# A nanobody on the helical face of an HPt domain

The binder covers a helical surface of an HPt domain-containing protein from Planctomycetota. On this surface, isoleucines and an alanine lie among acidic side chains, small polar residues, a lysine and an arginine.

Target sequence: MRLLNFEMMTNLQNTEPLTNDNNLNLYATLSIFVTKAPRLMDCIQETIKSENITELEEYAAKLIIFSDNAQLEGFTQRVKNLIIAARENNFHIAEKEVESLRESFEKMTKMVCSAI

Starting nanobody (VHH): QVQLQESGGGLVQAGGSLRLSCAASGHTSSIDTIGWFRQAPGKEREFVGAISWSDGSTSYADSVKDRFTISRDNAKNTVYLEMNNLKPEDTAVYYCAASLISSSYPYRPIVYGYWGQGTQVTVSS

Residues are numbered sequentially along each chain, without an antibody numbering scheme. The nanobody makes contact mainly through its CDR3 loop, which meets the target's nonpolar A61, I64, I65 and I83 and its charged E57, E58, D68 and R87.

Every structure and binding outcome here is computed rather than measured. Each mutant is made from the best design so far, called the reference, and is compared with it.

## 1. S102D

What is S102D expected to do to binding?

Prediction: It has about no effect. In CDR3, S102 hydrogen-bonds to target R87 through its backbone. Aspartate could in principle pair with that arginine, but the mutant cannot be placed reliably on the target, so its contacts are uncertain. The starting design remains the reference.

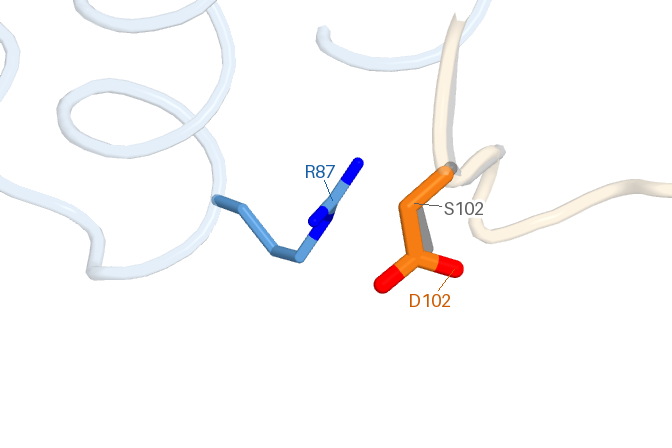
S102D beside target R87, with the old side chain in gray, the new one in orange and the target in blue. Dashes in these pictures mark polar contacts in a single prediction; the text goes by what most predictions agree on, which may be fewer bonds.

## 2. R108K

Does the R108K mutant gain or lose predicted affinity?

Prediction: Neither; affinity is roughly conserved. In CDR3, R108 rests against target T54 and E58 and forms a salt bridge with E58. Lysine gives up the packing but keeps the bridge, which suggests that the positive charge matters more than arginine's shape. The reference keeps R108.

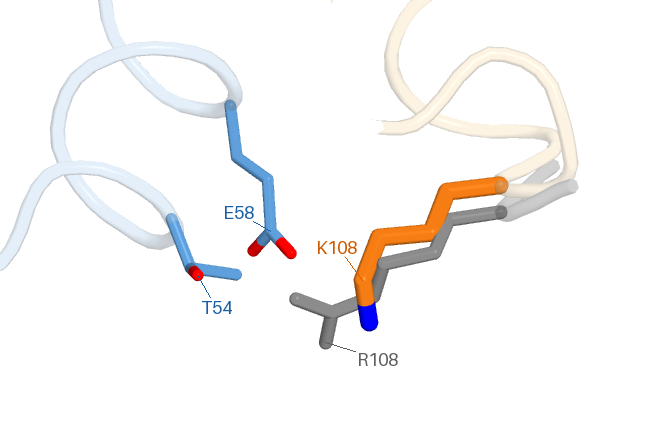
R108K with target T54 and E58.

## 3. S104D

Does S104D give better modelled affinity than the reference has?

Prediction: No, poorer affinity. S104 in CDR3 hydrogen-bonds to target E57 through both backbone and side chain. The mutant has no dependable pose, but a plausible explanation is that aspartate replaces a hydrogen-bond donor with a negative charge beside an acidic residue. Serine stays.

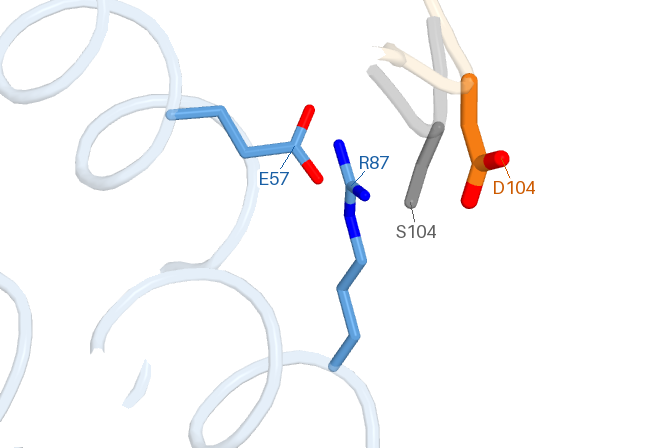
S104D with target E57 and R87.

## 4. S102R

Is S102R expected to compromise binding?

Prediction: No, it about matches the reference. Arginine preserves the backbone hydrogen bond from this CDR3 position to target R87. Since side chains of opposite charge both leave the outcome unchanged, side-chain identity seems to matter little here. The mutation is not carried forward.

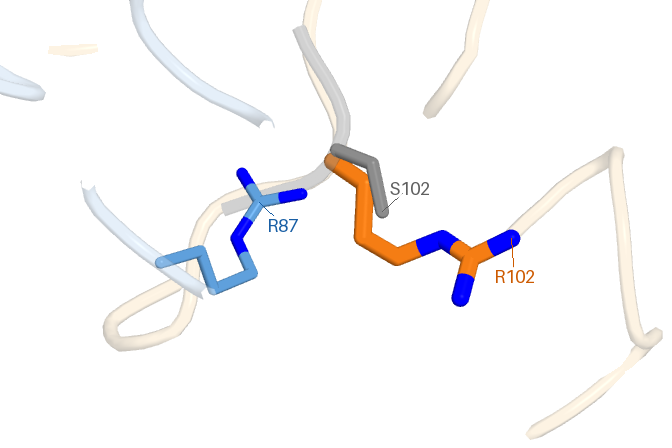
S102R beside target R87.

## 5. G113Y

Does the G113Y mutant lose computed affinity?

Prediction: No, affinity is essentially preserved. G113 in CDR3 only grazes target I65, whereas tyrosine lies against it. Meanwhile, binder I110 loses contact with target K62, and binder Y114 loses its hydrogen bond to target D68. The gain and losses may cancel, and glycine stays.

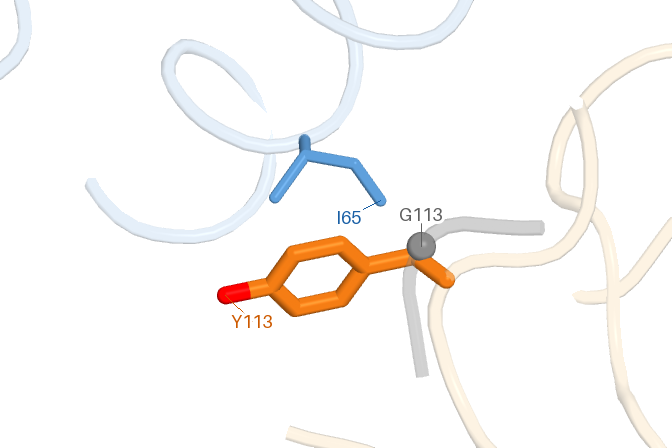
G113Y beside target I65.

## 6. Y105F

Is the Y105F mutant predicted to bind more tightly than the reference?

Prediction: Yes, more tightly. Y105 in CDR3 leans on target T54, while phenylalanine also reaches I53 and E57. Elsewhere, binder I101 gains contact with target I64, and the backbone of binder Q1 hydrogen-bonds to target D68. Removing the polar hydroxyl probably lets the ring settle more fully against the helix. Y105F enters the reference.

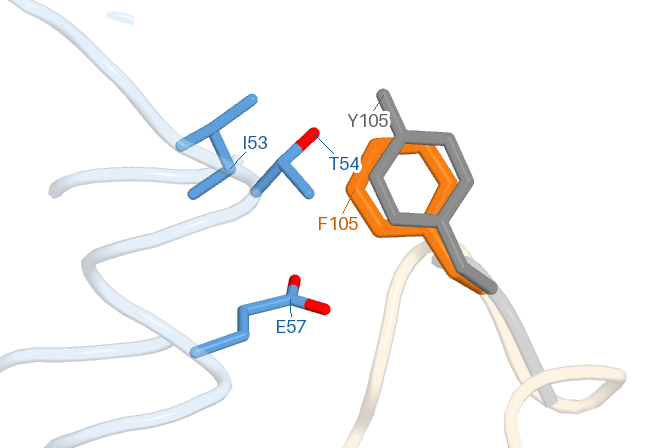
Y105F with target I53, T54 and E57.

## 7. I101H

How does I101H affect modelled binding?

Prediction: It impairs binding severely. I101 in CDR3 nestles against target E57, A61, I64 and I83, a mostly nonpolar patch. Histidine is flat and more polar, so it probably suits this patch poorly, although the mutant's placement is too uncertain to show which contacts suffer. Isoleucine is retained.

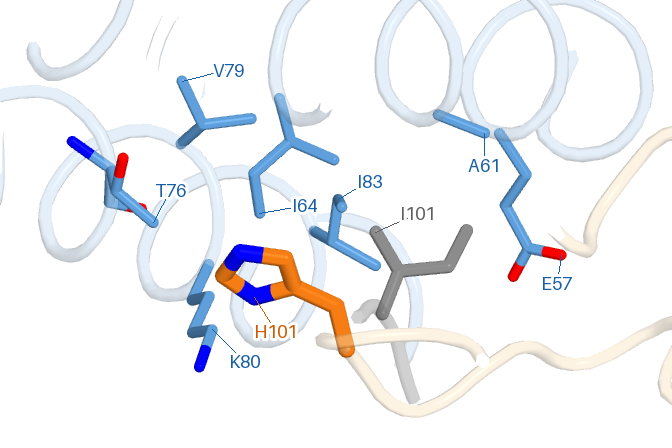
I101H laid onto the earlier design's pose, among target residues including E57, A61, I64 and I83.

## 8. F105R

Does predicted affinity rise or fall with F105R?

Prediction: It falls. The CDR3 phenylalanine covers target I53, T54 and E57, but arginine keeps only T54. Binder Q1 and H27 lose their hydrogen bonds to target D68, and binder L100 leaves target I65 while gaining a backbone bond to target K80. Despite the nearby acids, a positive charge seems less useful here than a nonpolar ring. F105 stays.

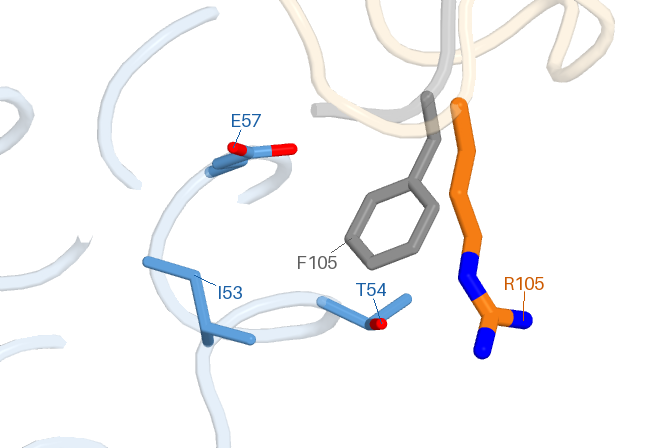
F105R with target I53, T54 and E57.

## 9. I101M

Does I101M give the binder better computed affinity?

Prediction: No, far poorer affinity. Isoleucine's fit against target E57, A61, I64 and I83 gives way to a complex with no trustworthy arrangement. Methionine is also nonpolar, so hydrophobicity alone appears insufficient. This CDR3 position may need isoleucine's compact, branched shape, which the reference keeps.

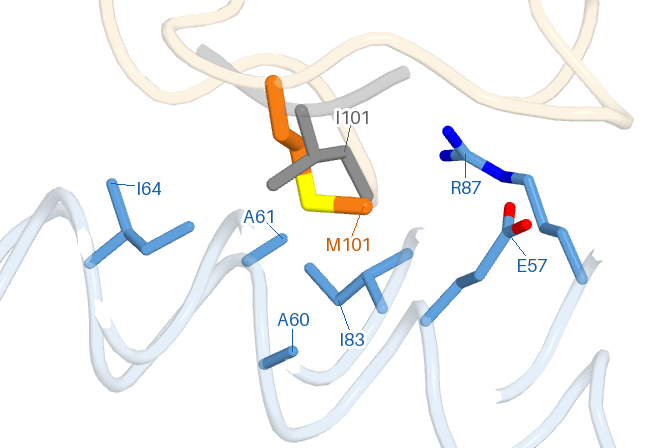
I101M with target E57, A60, A61, I64, I83 and R87.

## 10. L100R

Does L100R compromise predicted binding?

Prediction: Yes, greatly. L100 in CDR3 lies across target I64, I65 and D68. Arginine might seem a partner for D68, but it also brings a long, charged group to the isoleucines. Lost nonpolar packing is a plausible cause, though the mutant's contacts cannot be established. Leucine stays.

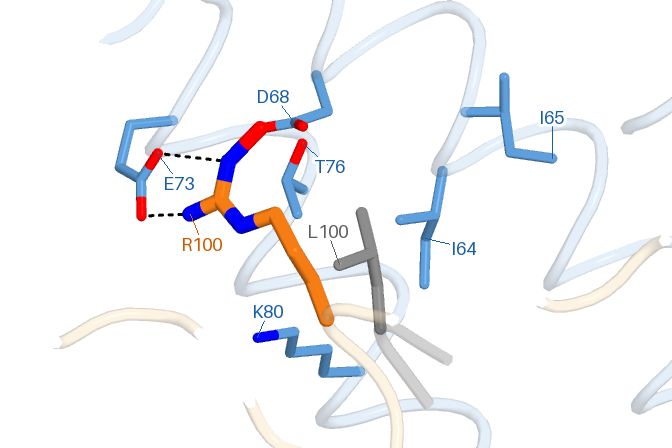
L100R with target I64, I65, D68, E73, T76 and K80.

## 11. I110V

Is the I110V mutant expected to lose affinity?

Prediction: No, it gains affinity. Valine keeps the branching of this CDR3 side chain while shortening it by a carbon. Both residues rest against target E58, so the contacts do not explain the gain. I110V joins Y105F in the reference.

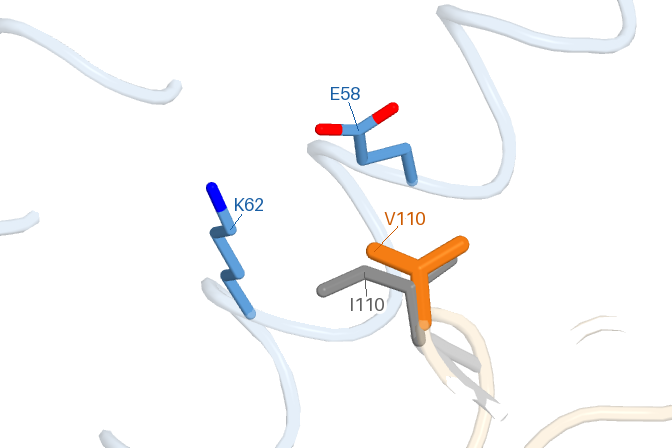
I110V with target E58 and K62.

## 12. S103Y

Is the S103Y mutant modelled as binding more tightly than the reference?

Prediction: No, far less tightly. S103 in CDR3 hydrogen-bonds to target E57, and tyrosine trades that bond for packing against E57 and A61. Binder H27 and S104 lose hydrogen bonds to target D68 and R87, respectively, and binder I101 loses contact with target I64.

Binder L100 and I101 gain contacts with target K80, but these apparently do not compensate. The bulky ring probably displaces the loop, and serine is retained.

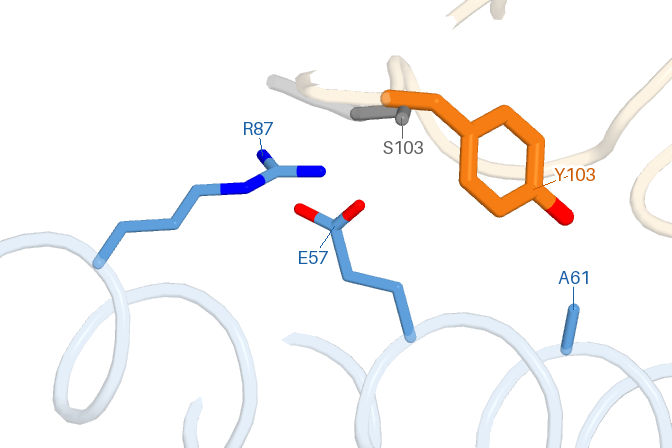
S103Y with target E57, A61 and R87.

## 13. I101K

What does I101K do to computed binding?

Prediction: It impairs binding severely. Lysine introduces a charge where the CDR3 isoleucine meets target E57, A61, I64 and I83, and no reliable bound arrangement emerges. Burying that charge would be costly. Like histidine and methionine, lysine also lacks isoleucine's branch next to the backbone, so shape may be the shared problem. I101 stays.

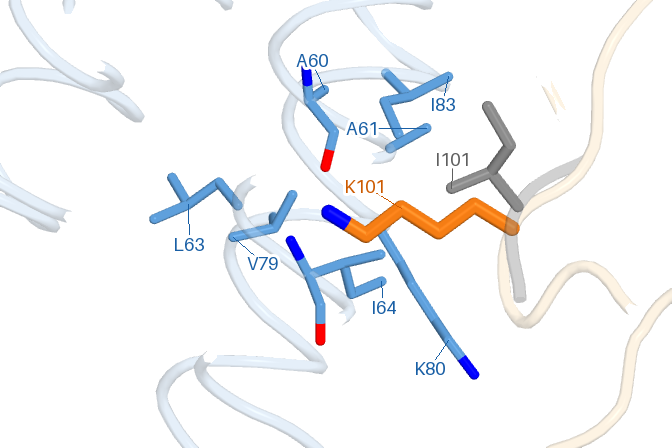
I101K laid onto the earlier design's pose, among target residues including A61, I64, K80 and I83.

## 14. D55G

Does the D55G mutant gain or lose modelled affinity?

Prediction: It gains affinity. Position 55 lies in CDR2, and neither residue there makes lasting contact with the target, so the contacts offer no explanation. Removing a negative charge could help against an acidic surface, or glycine could relax the loop, but both ideas are conjecture. D55G is carried forward with Y105F/I110V.

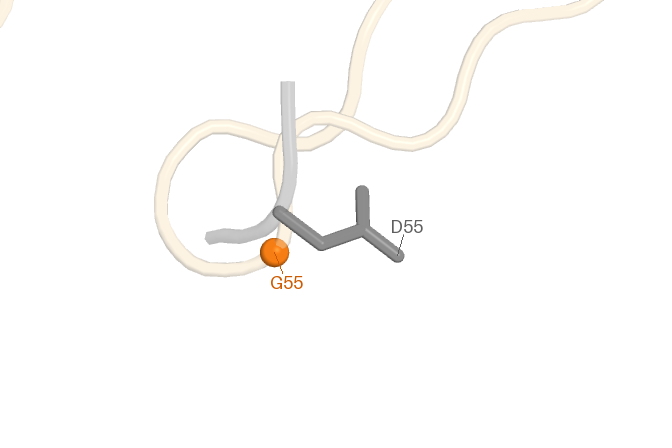
D55G, with no target residue close enough to be drawn.

## 15. L100Y

Does L100Y give better predicted affinity than the reference has?

Prediction: No, much poorer affinity. At this CDR3 position, tyrosine keeps contact with target I64 and D68, reaches K80 and hydrogen-bonds to D68, but it gives up I65. Binder I101 also loses target A61 and I64, and binder Y114 loses target I65. The new hydrogen bond seems a poor exchange for the disrupted nonpolar packing. Leucine stays.

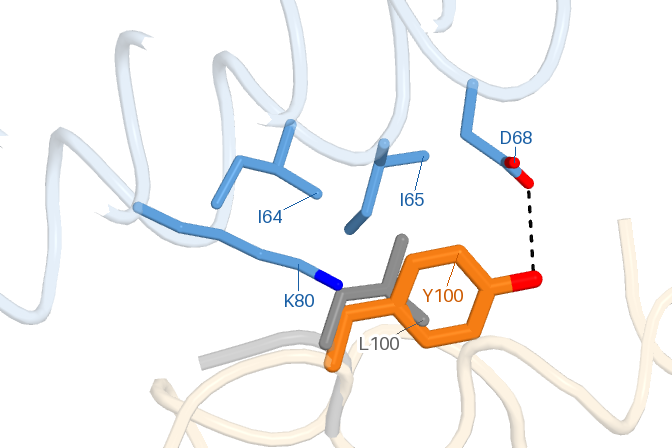
L100Y with target I64, I65, D68 and K80.

## 16. S30N

Is S30N expected to compromise binding?

Prediction: No, it is a large improvement. In the reference, S30 of CDR1 makes a backbone hydrogen bond to target K80. Asparagine keeps that bond, rests against K80 and adds hydrogen bonds to target D68 and E73. Binder L100 also gains a backbone bond to target K80.

The longer amide side chain probably reaches acidic groups that serine cannot, while adding little bulk. S30N enters the reference.

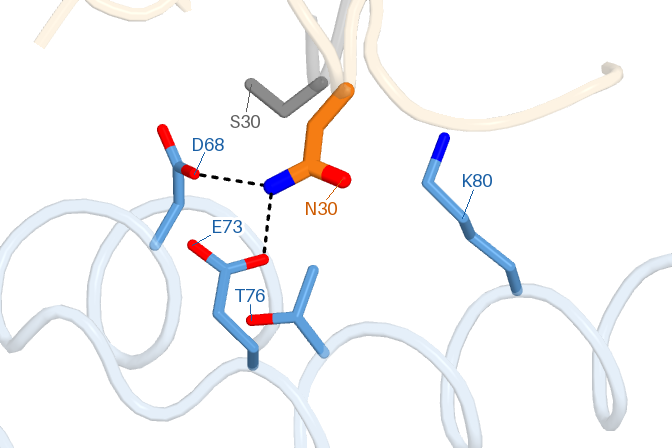
S30N with target D68, E73, T76 and K80.

## 17. L100W

Does the L100W mutant lose computed affinity?

Prediction: Yes, a great deal. Tryptophan retains packing with target I64 and D68 and hydrogen-bonds to D68, but loses leucine's contact with I65 and its backbone bond to K80. Binder H27 loses hydrogen bonds to target D68 and E73, and binder N30 loses its bond to E73. As with tyrosine, a large ring at this CDR3 position appears to disturb its neighbours. The reference is unchanged.

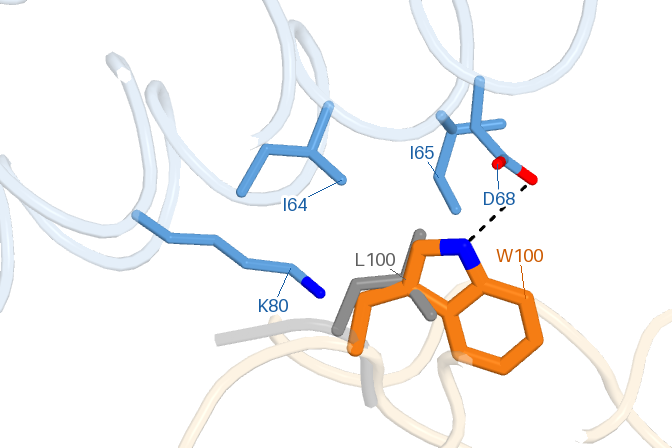
L100W with target I64, I65, D68 and K80.

## The final design

The best design overall carries S30N/D55G/Y105F/I110V. It is predicted to bind far better than the starting nanobody, and its interface is modelled with confidence.

Final sequence: QVQLQESGGGLVQAGGSLRLSCAASGHTSNIDTIGWFRQAPGKEREFVGAISWSGGSTSYADSVKDRFTISRDNAKNTVYLEMNNLKPEDTAVYYCAASLISSSFPYRPVVYGYWGQGTQVTVSS

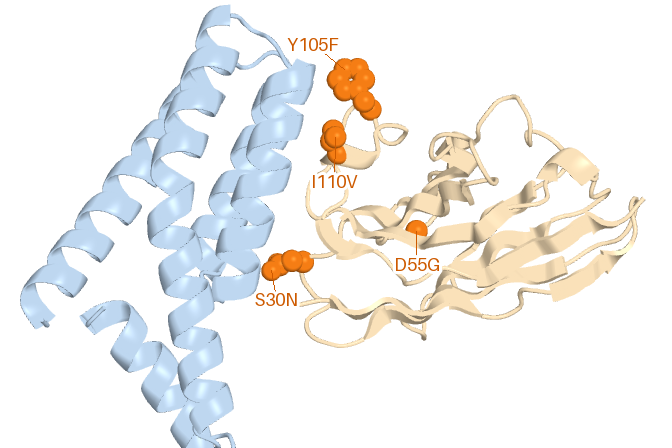
The final complex, with the target in pale blue, the binder in pale orange and the side chains that differ from the start as orange spheres.

## What this target wants from a binder

The predictions favor branched, nonpolar side chains at the centre of the interface: binder L100 against target I64 and I65, and binder I101 against target A61, I64 and I83. Binder position 105 does best with a nonpolar ring lying along target I53, T54 and E57.

Around this core, they favor hydrogen-bond donors facing the target's acids. Binder S103 and S104 serve target E57, binder H27 and N30 serve target D68 and E73, and binder Y114 bonds to target D68 and N69, although H27 and Y114 are untested by mutation. Either arginine or lysine at binder position 108 pairs with target E58. Binder V110 and G55 are also favored, for reasons the contacts leave open, while positions 102 and 113 tolerate the mutations tried.

For the binder, the predictions argue against replacing L100 or I101, placing a bulky ring at 103, or introducing an acid at 104 or an arginine at 105. They favor new contacts that leave the existing packing and hydrogen bonds intact.